# A nanobody on the helical face of a UPF0147 protein

The surface covered by this nanobody lay across the helices of an archaeal UPF0147 family protein. It combined an exposed tryptophan, several acidic side chains, and a stretch of methionine, valine and isoleucine mixed with small polar residues.

Target sequence: MTMQDQRIQSIIESMQEIANDSTVPRNVKEKLQLIVKVLQNEAEDILLRKDKALSELDEIAEDTNLQAYTRTQIWNMVSVLEMI

Starting nanobody: EVQLLESGGGEVQPGGSLRLSCAASGFTFSKSILSWYRQAPGKQREWVSTITAGGRKNYAESVKGRFTISRDNAKNTLYLQMSSLRAEDTAVYYCAALVLNSSSPVISVEDFTLYWGQGTLVTVKP

The two are predicted to dock like this:
Amino acid sequence: MTMQDQRIQSIIESMQEIANDSTVPRNVKEKLQLIVKVLQNEAEDILLRKDKALSELDEIAEDTNLQAYTRTQIWNMVSVLEMI
Amino acid sequence: EVQLLESGGGEVQPGGSLRLSCAASGFTFSKSILSWYRQAPGKQREWVSTITAGGRKNYAESVKGRFTISRDNAKNTLYLQMSSLRAEDTAVYYCAALVLNSSSPVISVEDFTLYWGQGTLVTVKP
């Protein structure tokens, strides 16, 4: 498992954890599940998967209904993705 | 030791402009996501804007088109240019940095800590 694969897996685990949090809005949970599928699509180039995930995370990050904790977790994911 | 020090706050008339600065030290500034938050009296702290290490910029809807976030990695300084200021922009503005706390070559989302500055007061006179 490459360093980049380990980074992707860490992001997926965090997204799944947030998706199970009852305090997170449903639209955010649904979008996170979609991003997980994007990141898991090994038929696509990793840089394309990164770009798609970052674009979706930008939309989530601007959501006014996010709790501060959830917004911080979104920025953590972006930080890891940008290192790919 | 991570340090964030905001400056540039003050009083301004409606429609005026201010530029806030946040001087940073004690971490690798160029690799950190940086944000501005604000807190008006009696209200919860509210996210204003974020700039990522890769240069992606995000804004709260209430400030889009009026505020511009930027960073100068050579000076370890985060900026917020505020224009067309309104009474509702009155608040203490906080700099925040998301800092990597791990030396591991495999970096995960749990390796980051959010740090806060002390804040700078912006007052938009009625």

All structures and outcomes were computed, with each verdict resting on a predicted interface and none on an experiment. Numbering is sequential along each chain and follows no antibody scheme. Every substitution was made in the binder, and each variant was compared with the best design up to that point, called the reference.

## The two ends of the interface

The first variant was Y59P+I107D+F112K. In CDR2, the backbone of Y59 had hydrogen-bonded to target E62, while in CDR3, I107 had rested on target M83 and F112 on S79, V80 and M83. Predicted affinity fell sharply. P59 had no lasting partner, and D107 and K112 only grazed target S10 and N76, respectively. Replacing nonpolar cover with charges was a likely cause, although the proline may have contributed.

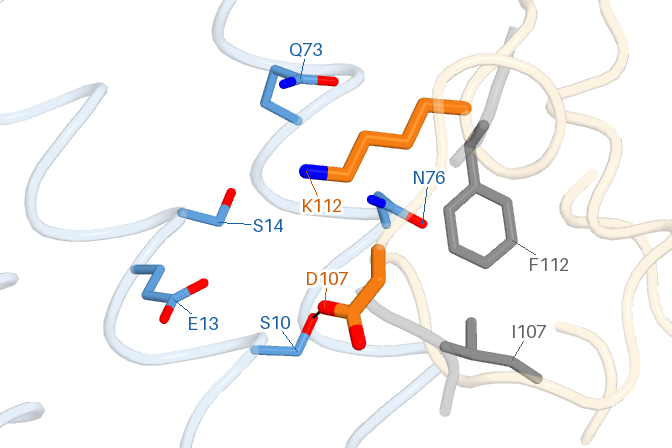
I107D+F112K near target S10, S14 and N76, with the old binder laid onto the new pose; old side chains are gray, new ones orange and target residues blue. The close-ups each come from a single predicted structure, whose polar contacts are dashed; the text goes by what most predictions agree on, which may be fewer bonds.

In N58H+L98Y+V106E, binder N58 had touched target E62 and W75, L98 had lain against W75 and N76, and V106 against Q6. Computed binding went up, and this variant became the reference. H58 hydrogen-bonded to target D58 and W75 and met A61 and E62, Y98 covered T72 and W75, and E106 merely brushed S10. The two polar rings may have suited the mixed surface around the tryptophan, but neither was tested alone.

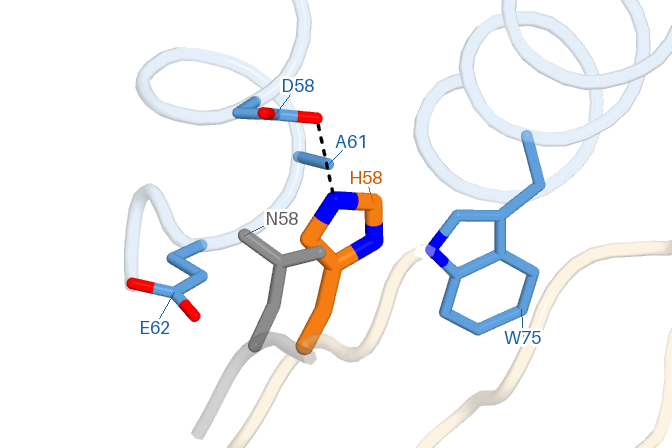
N58H with target D58, A61, E62 and W75.

K57T+E106V changed residues that had only skimmed target E62 and S10, respectively. Predicted affinity was essentially unchanged, and the reference was kept. T57 and V106 made the same glancing contacts, suggesting that neither side chain mattered much in this pose.

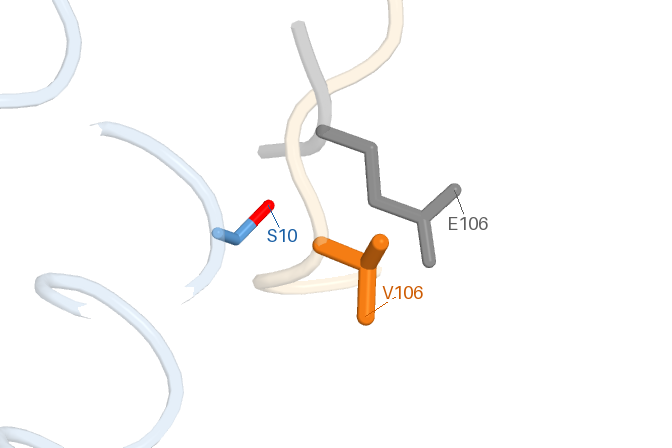
E106V beside target S10.

## CDR3 and the groove between helices

R56N+V109P altered two loops. Binder R56 had formed a salt bridge with target D58 and touched L54, V78 and E82, while V109 had by now come to lie on Y69 and Q73. The pair was predicted to strengthen binding and was carried forward. The pose shifted, leaving N56 without a steady partner and seating P109 among target S10, I11, S14, N76, M77 and V80, with a backbone hydrogen bond to N76. The compact ring probably fitted this groove and stiffened the loop, though the gain belonged to the pair.

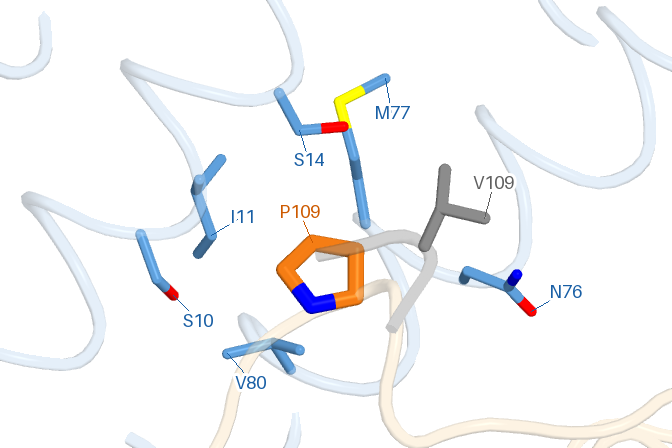
V109P among target S10, I11, S14, N76, M77 and V80, with the old binder laid onto the new pose.

P109M exchanged that ring in the groove for a long, flexible side chain. Computed binding dropped steeply. M109 still reached target S14, N76 and M77, but lost the packing against S10, I11 and V80 and the hydrogen bond to N76. Nonpolar character alone was apparently no substitute for proline's shape.

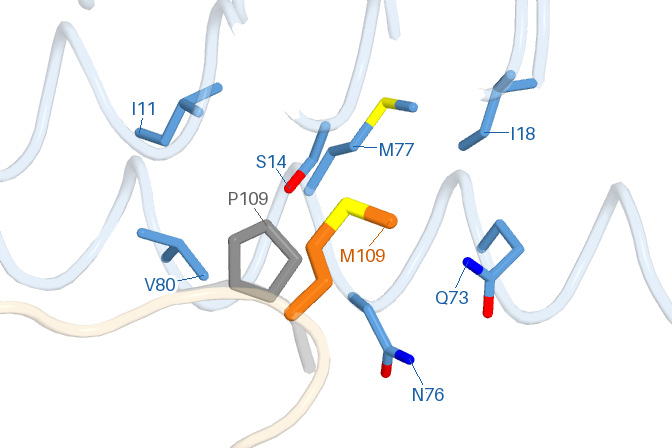
P109M with target I11, S14, N76, M77 and V80.

## The tryptophan patch and the flanks of the groove

I33H replaced a CDR1 residue that had leaned on target W75, V78 and S79. It was predicted to weaken binding greatly. H33 kept W75 and V78 and hydrogen-bonded to S79 and E82, but binder T52, A53 and G54 all lost their hydrogen bonds to target E82. The histidine seemed to compete with CDR2 for that carboxylate.

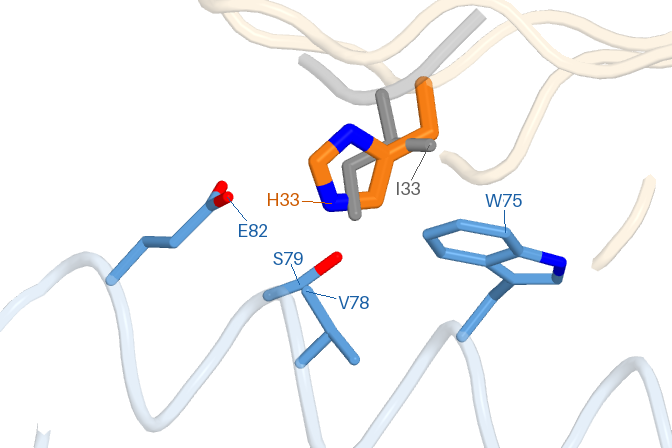
I33H with target W75, V78, S79 and E82.

Before N56R+E106V+I107P, binder N56 had been free, E106 had touched target Q6, and I107 had covered M83 while its backbone hydrogen-bonded to Q6 and S10. Predicted affinity fell. R56 formed salt bridges with target D58 and E82, and V106 met M3, Q6 and R7. P107 kept M83 but lost the backbone bonds. Proline has no amide hydrogen to donate and restricts the loop, which may have outweighed the added contacts.

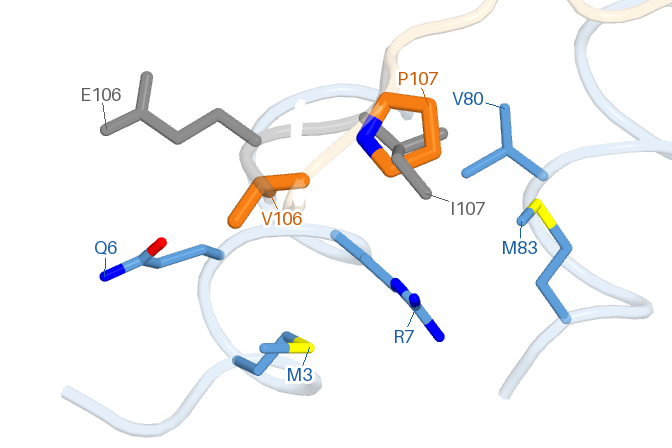
I107P+E106V with target M3, Q6, R7 and M83.

P109Y+F112L changed the proline in the groove and the phenylalanine that had covered target N76, S79, V80 and M83. Computed binding went far down, and the binder could not be placed reliably. Tyrosine may have been too bulky and leucine too small, but there were no trustworthy contacts to confirm either idea.

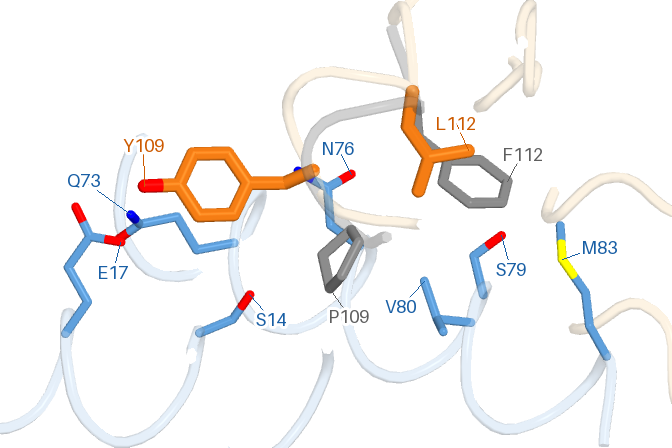
P109Y+F112L with target S14, N76, S79, V80 and M83.

F112M altered only the side chain lying over target N76, S79, V80 and M83. Predicted affinity fell markedly. M112 retained the other partners but lost M83, and the backbone of binder I107 let go of target Q6. A broad, rigid ring was probably better able to span this patch.

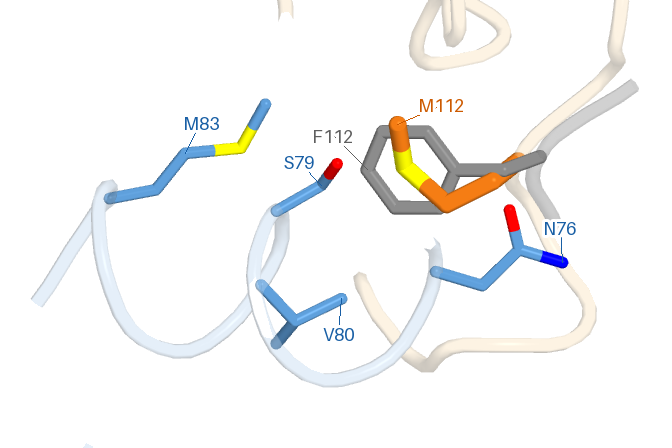
F112M with target N76, S79, V80 and M83.

E106S+P109S put serines where the glutamate had touched target Q6 and the proline had filled the groove. The variant was predicted to weaken binding severely and gave no dependable pose. Serine offers neither the rigidity nor the nonpolar surface of proline, a plausible cause that this pair did not isolate.

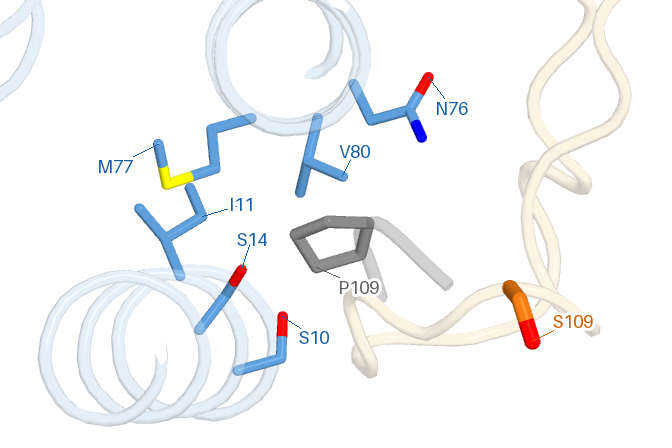
P109S laid onto the earlier design's pose, with target S10, I11, S14, N76, M77 and V80.

In Y98L+E106V+I107P, binder Y98 had covered target T72 and W75, E106 had met Q6, and I107 had engaged Q6, S10 and M83. Computed binding declined sharply. L98 touched target W75 and N76, V106 reached M3, Q6 and R7, and P107 again lacked the backbone bonds. Binder L100 and F112 both came away from target M83, suggesting a disturbance that spread along CDR3.

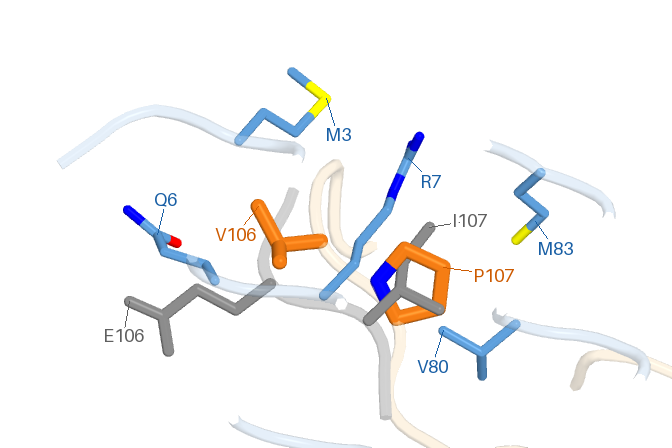
I107P+E106V with target M3, Q6, R7, V80 and M83.

## CDR1 and CDR2 around target W75 and E82

I33K+E106H replaced the isoleucine on target W75, V78 and S79 and the glutamate beside Q6. A large fall in predicted affinity followed, with no credible placement of the binder. Burying a lysine charge against tryptophan and valine could have been costly, although the histidine's share was unknown.

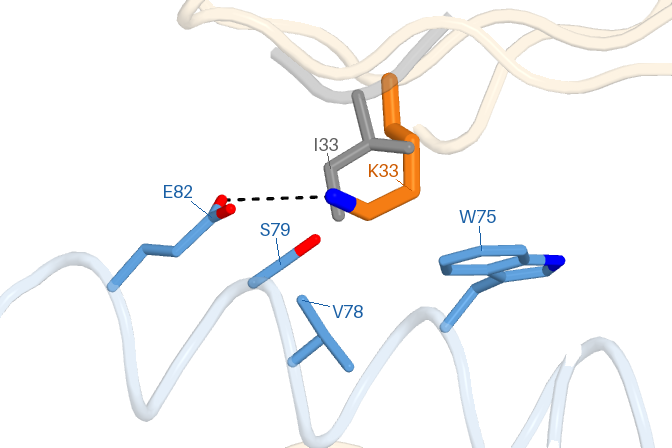
I33K with target W75, V78, S79 and E82.

I33L moved the branch point of the same side chain on target W75, V78 and S79. Predicted affinity rose, making this the new reference. L33 held W75 and V78 but left S79. Nearby, binder Y37 gained packing against target R71, W47 against W75, and T52 against E82, although H58 lost its hydrogen bond to target D58 and L100 left M83. Leucine seemed to keep the patch nonpolar while letting its neighbors settle closer.

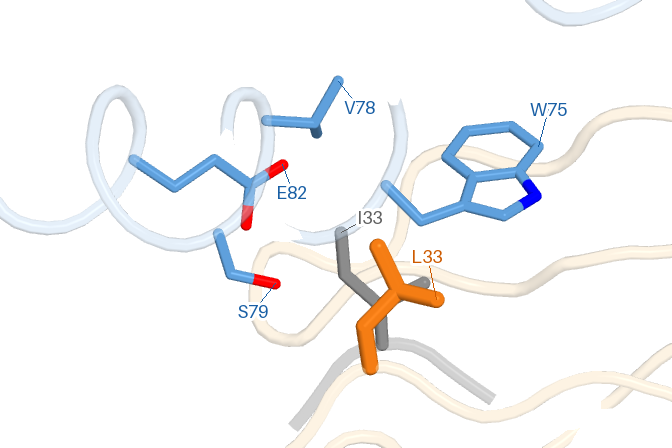
I33L with target W75, V78, S79 and E82.

N56I changed a CDR2 residue that now just grazed target E82. Computed binding stayed about level, and the substitution was not retained. I56 made equally faint contact, so its added nonpolar surface presumably went unused.

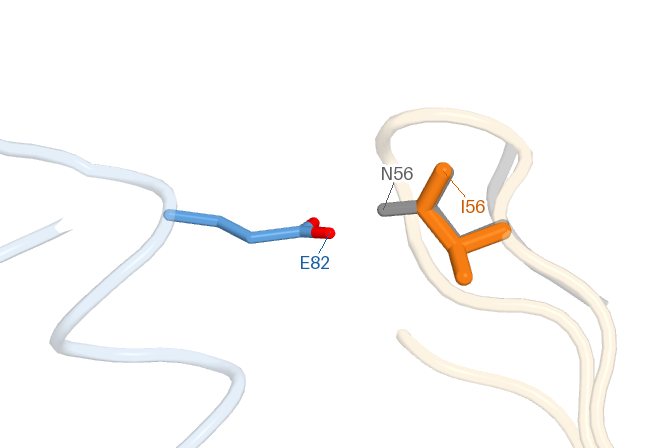
N56I beside target E82.

## Across the helical face

Y98D+I107Y+P109V replaced the tyrosine on target T72 and W75, the isoleucine at S10 and M83, and the proline in the groove. It was predicted to weaken binding substantially. D98 only skimmed target W75, N76 and S79, while Y107 hydrogen-bonded to R7 and kept M83. V109 occupied the same groove, but its backbone bonded to S10 instead of N76. Lost aromatic cover over W75 was one plausible cause among these changes.

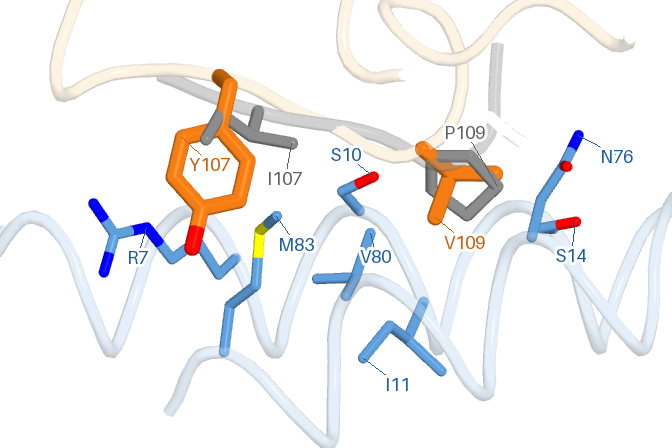
P109V+I107Y with target R7, S10, I11, N76 and M83.

In L33Q+E106D, the leucine had rested on target W75 and V78, and the glutamate on Q6. Predicted affinity dropped heavily. Q33 stayed against W75 and hydrogen-bonded to its backbone but lost V78, while D106 scarcely reached Q6. As with histidine, a new hydrogen bond at binder position 33 appeared to be poor compensation for an aliphatic side chain.

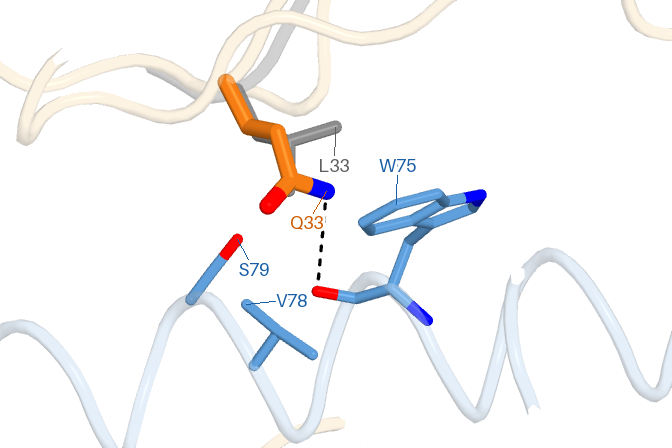
L33Q with target W75, V78 and S79.

I107D, now on its own, changed the residue that had covered target M83 and bonded through its backbone to S10. Computed binding went down drastically, and no reliable pose emerged. A carboxylate was probably ill suited to the methionine surface, an inference that also fitted the first variant.

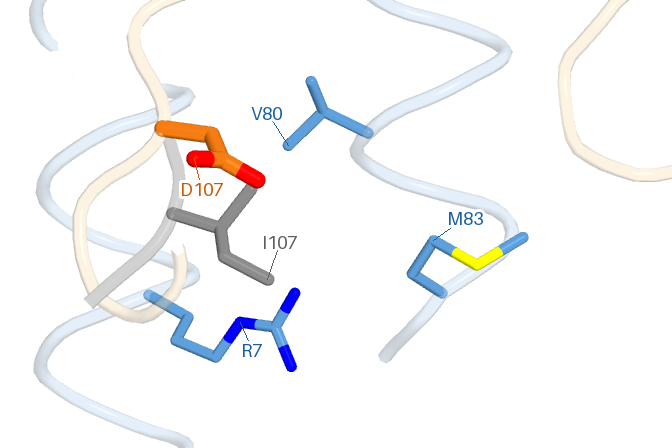
I107D with target R7, V80 and M83.

Before H58I+Y98W+P109W, binder H58 had touched target D58 and W75 and hydrogen-bonded to E62, Y98 had covered T72 and W75, and P109 had sat in the groove. Predicted affinity fell far below that of the reference. In a shifted pose, I58 kept only target W75, W98 met T72 and N76, and W109 lay on S14, Q73 and M77. The groove may have been too small for tryptophan, with the lost polar contact at E62 adding to the cost.

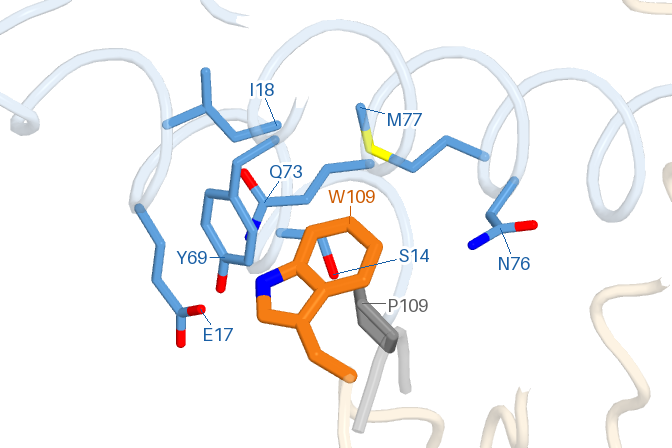
P109W near target S14, Q73, N76 and M77, with the old binder laid onto the new pose.

S35R lengthened a CDR1 residue that had lightly brushed target W75. It was predicted to weaken binding greatly. R35 hydrogen-bonded to target N76 and some neighbors gained contacts, but packing was lost between binder Y37 and target R71, W47 and E62, and T52 and E82. The long, charged side chain probably unsettled an already close fit.

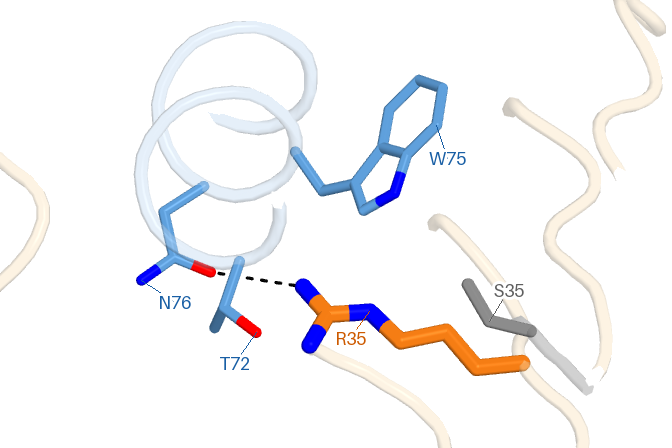
S35R with target T72, W75 and N76.

## The interface as a whole

The best design overall was the I33L variant, which carried I33L+R56N+N58H+L98Y+V106E+V109P relative to the start. Its predicted affinity was far higher than that of the starting nanobody, and its interface was modelled with confidence.

Final nanobody: EVQLLESGGGEVQPGGSLRLSCAASGFTFSKSLLSWYRQAPGKQREWVSTITAGGNKHYAESVKGRFTISRDNAKNTLYLQMSSLRAEDTAVYYCAAYVLNSSSPEISPEDFTLYWGQGTLVTVKP

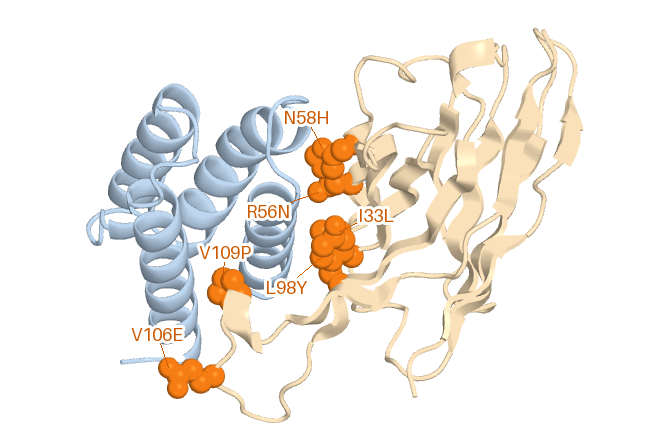
The final complex, with the target pale blue, the binder pale orange and side chains that differ from the start as orange spheres.

Around target W75, the predictions favored an aliphatic side chain at binder position 33, with leucine ahead of isoleucine, and small serine over arginine at 35. Binder H58 and Y98 completed this patch beside W47 and T50, although their support came only from combined substitutions. At its acidic edges, binder T52, A53 and G54 hydrogen-bonded to target E82, while H58 and K64 engaged target E62.

Along CDR3, the predictions favored compact proline at 109 in the groove, aromatic phenylalanine at 112 over target V80 and M83, and isoleucine at 107, which offered both a nonpolar side chain and a backbone free to hydrogen-bond. Binder positions 56, 57 and 106 appeared more tolerant. The changes to avoid were polar or charged residues at 33, aspartate at 107, larger side chains at 35 or 109, loss of the ring at 112, and probably proline at 107. New hydrogen bonds and salt bridges often failed to raise predicted affinity when the surrounding fit was disturbed.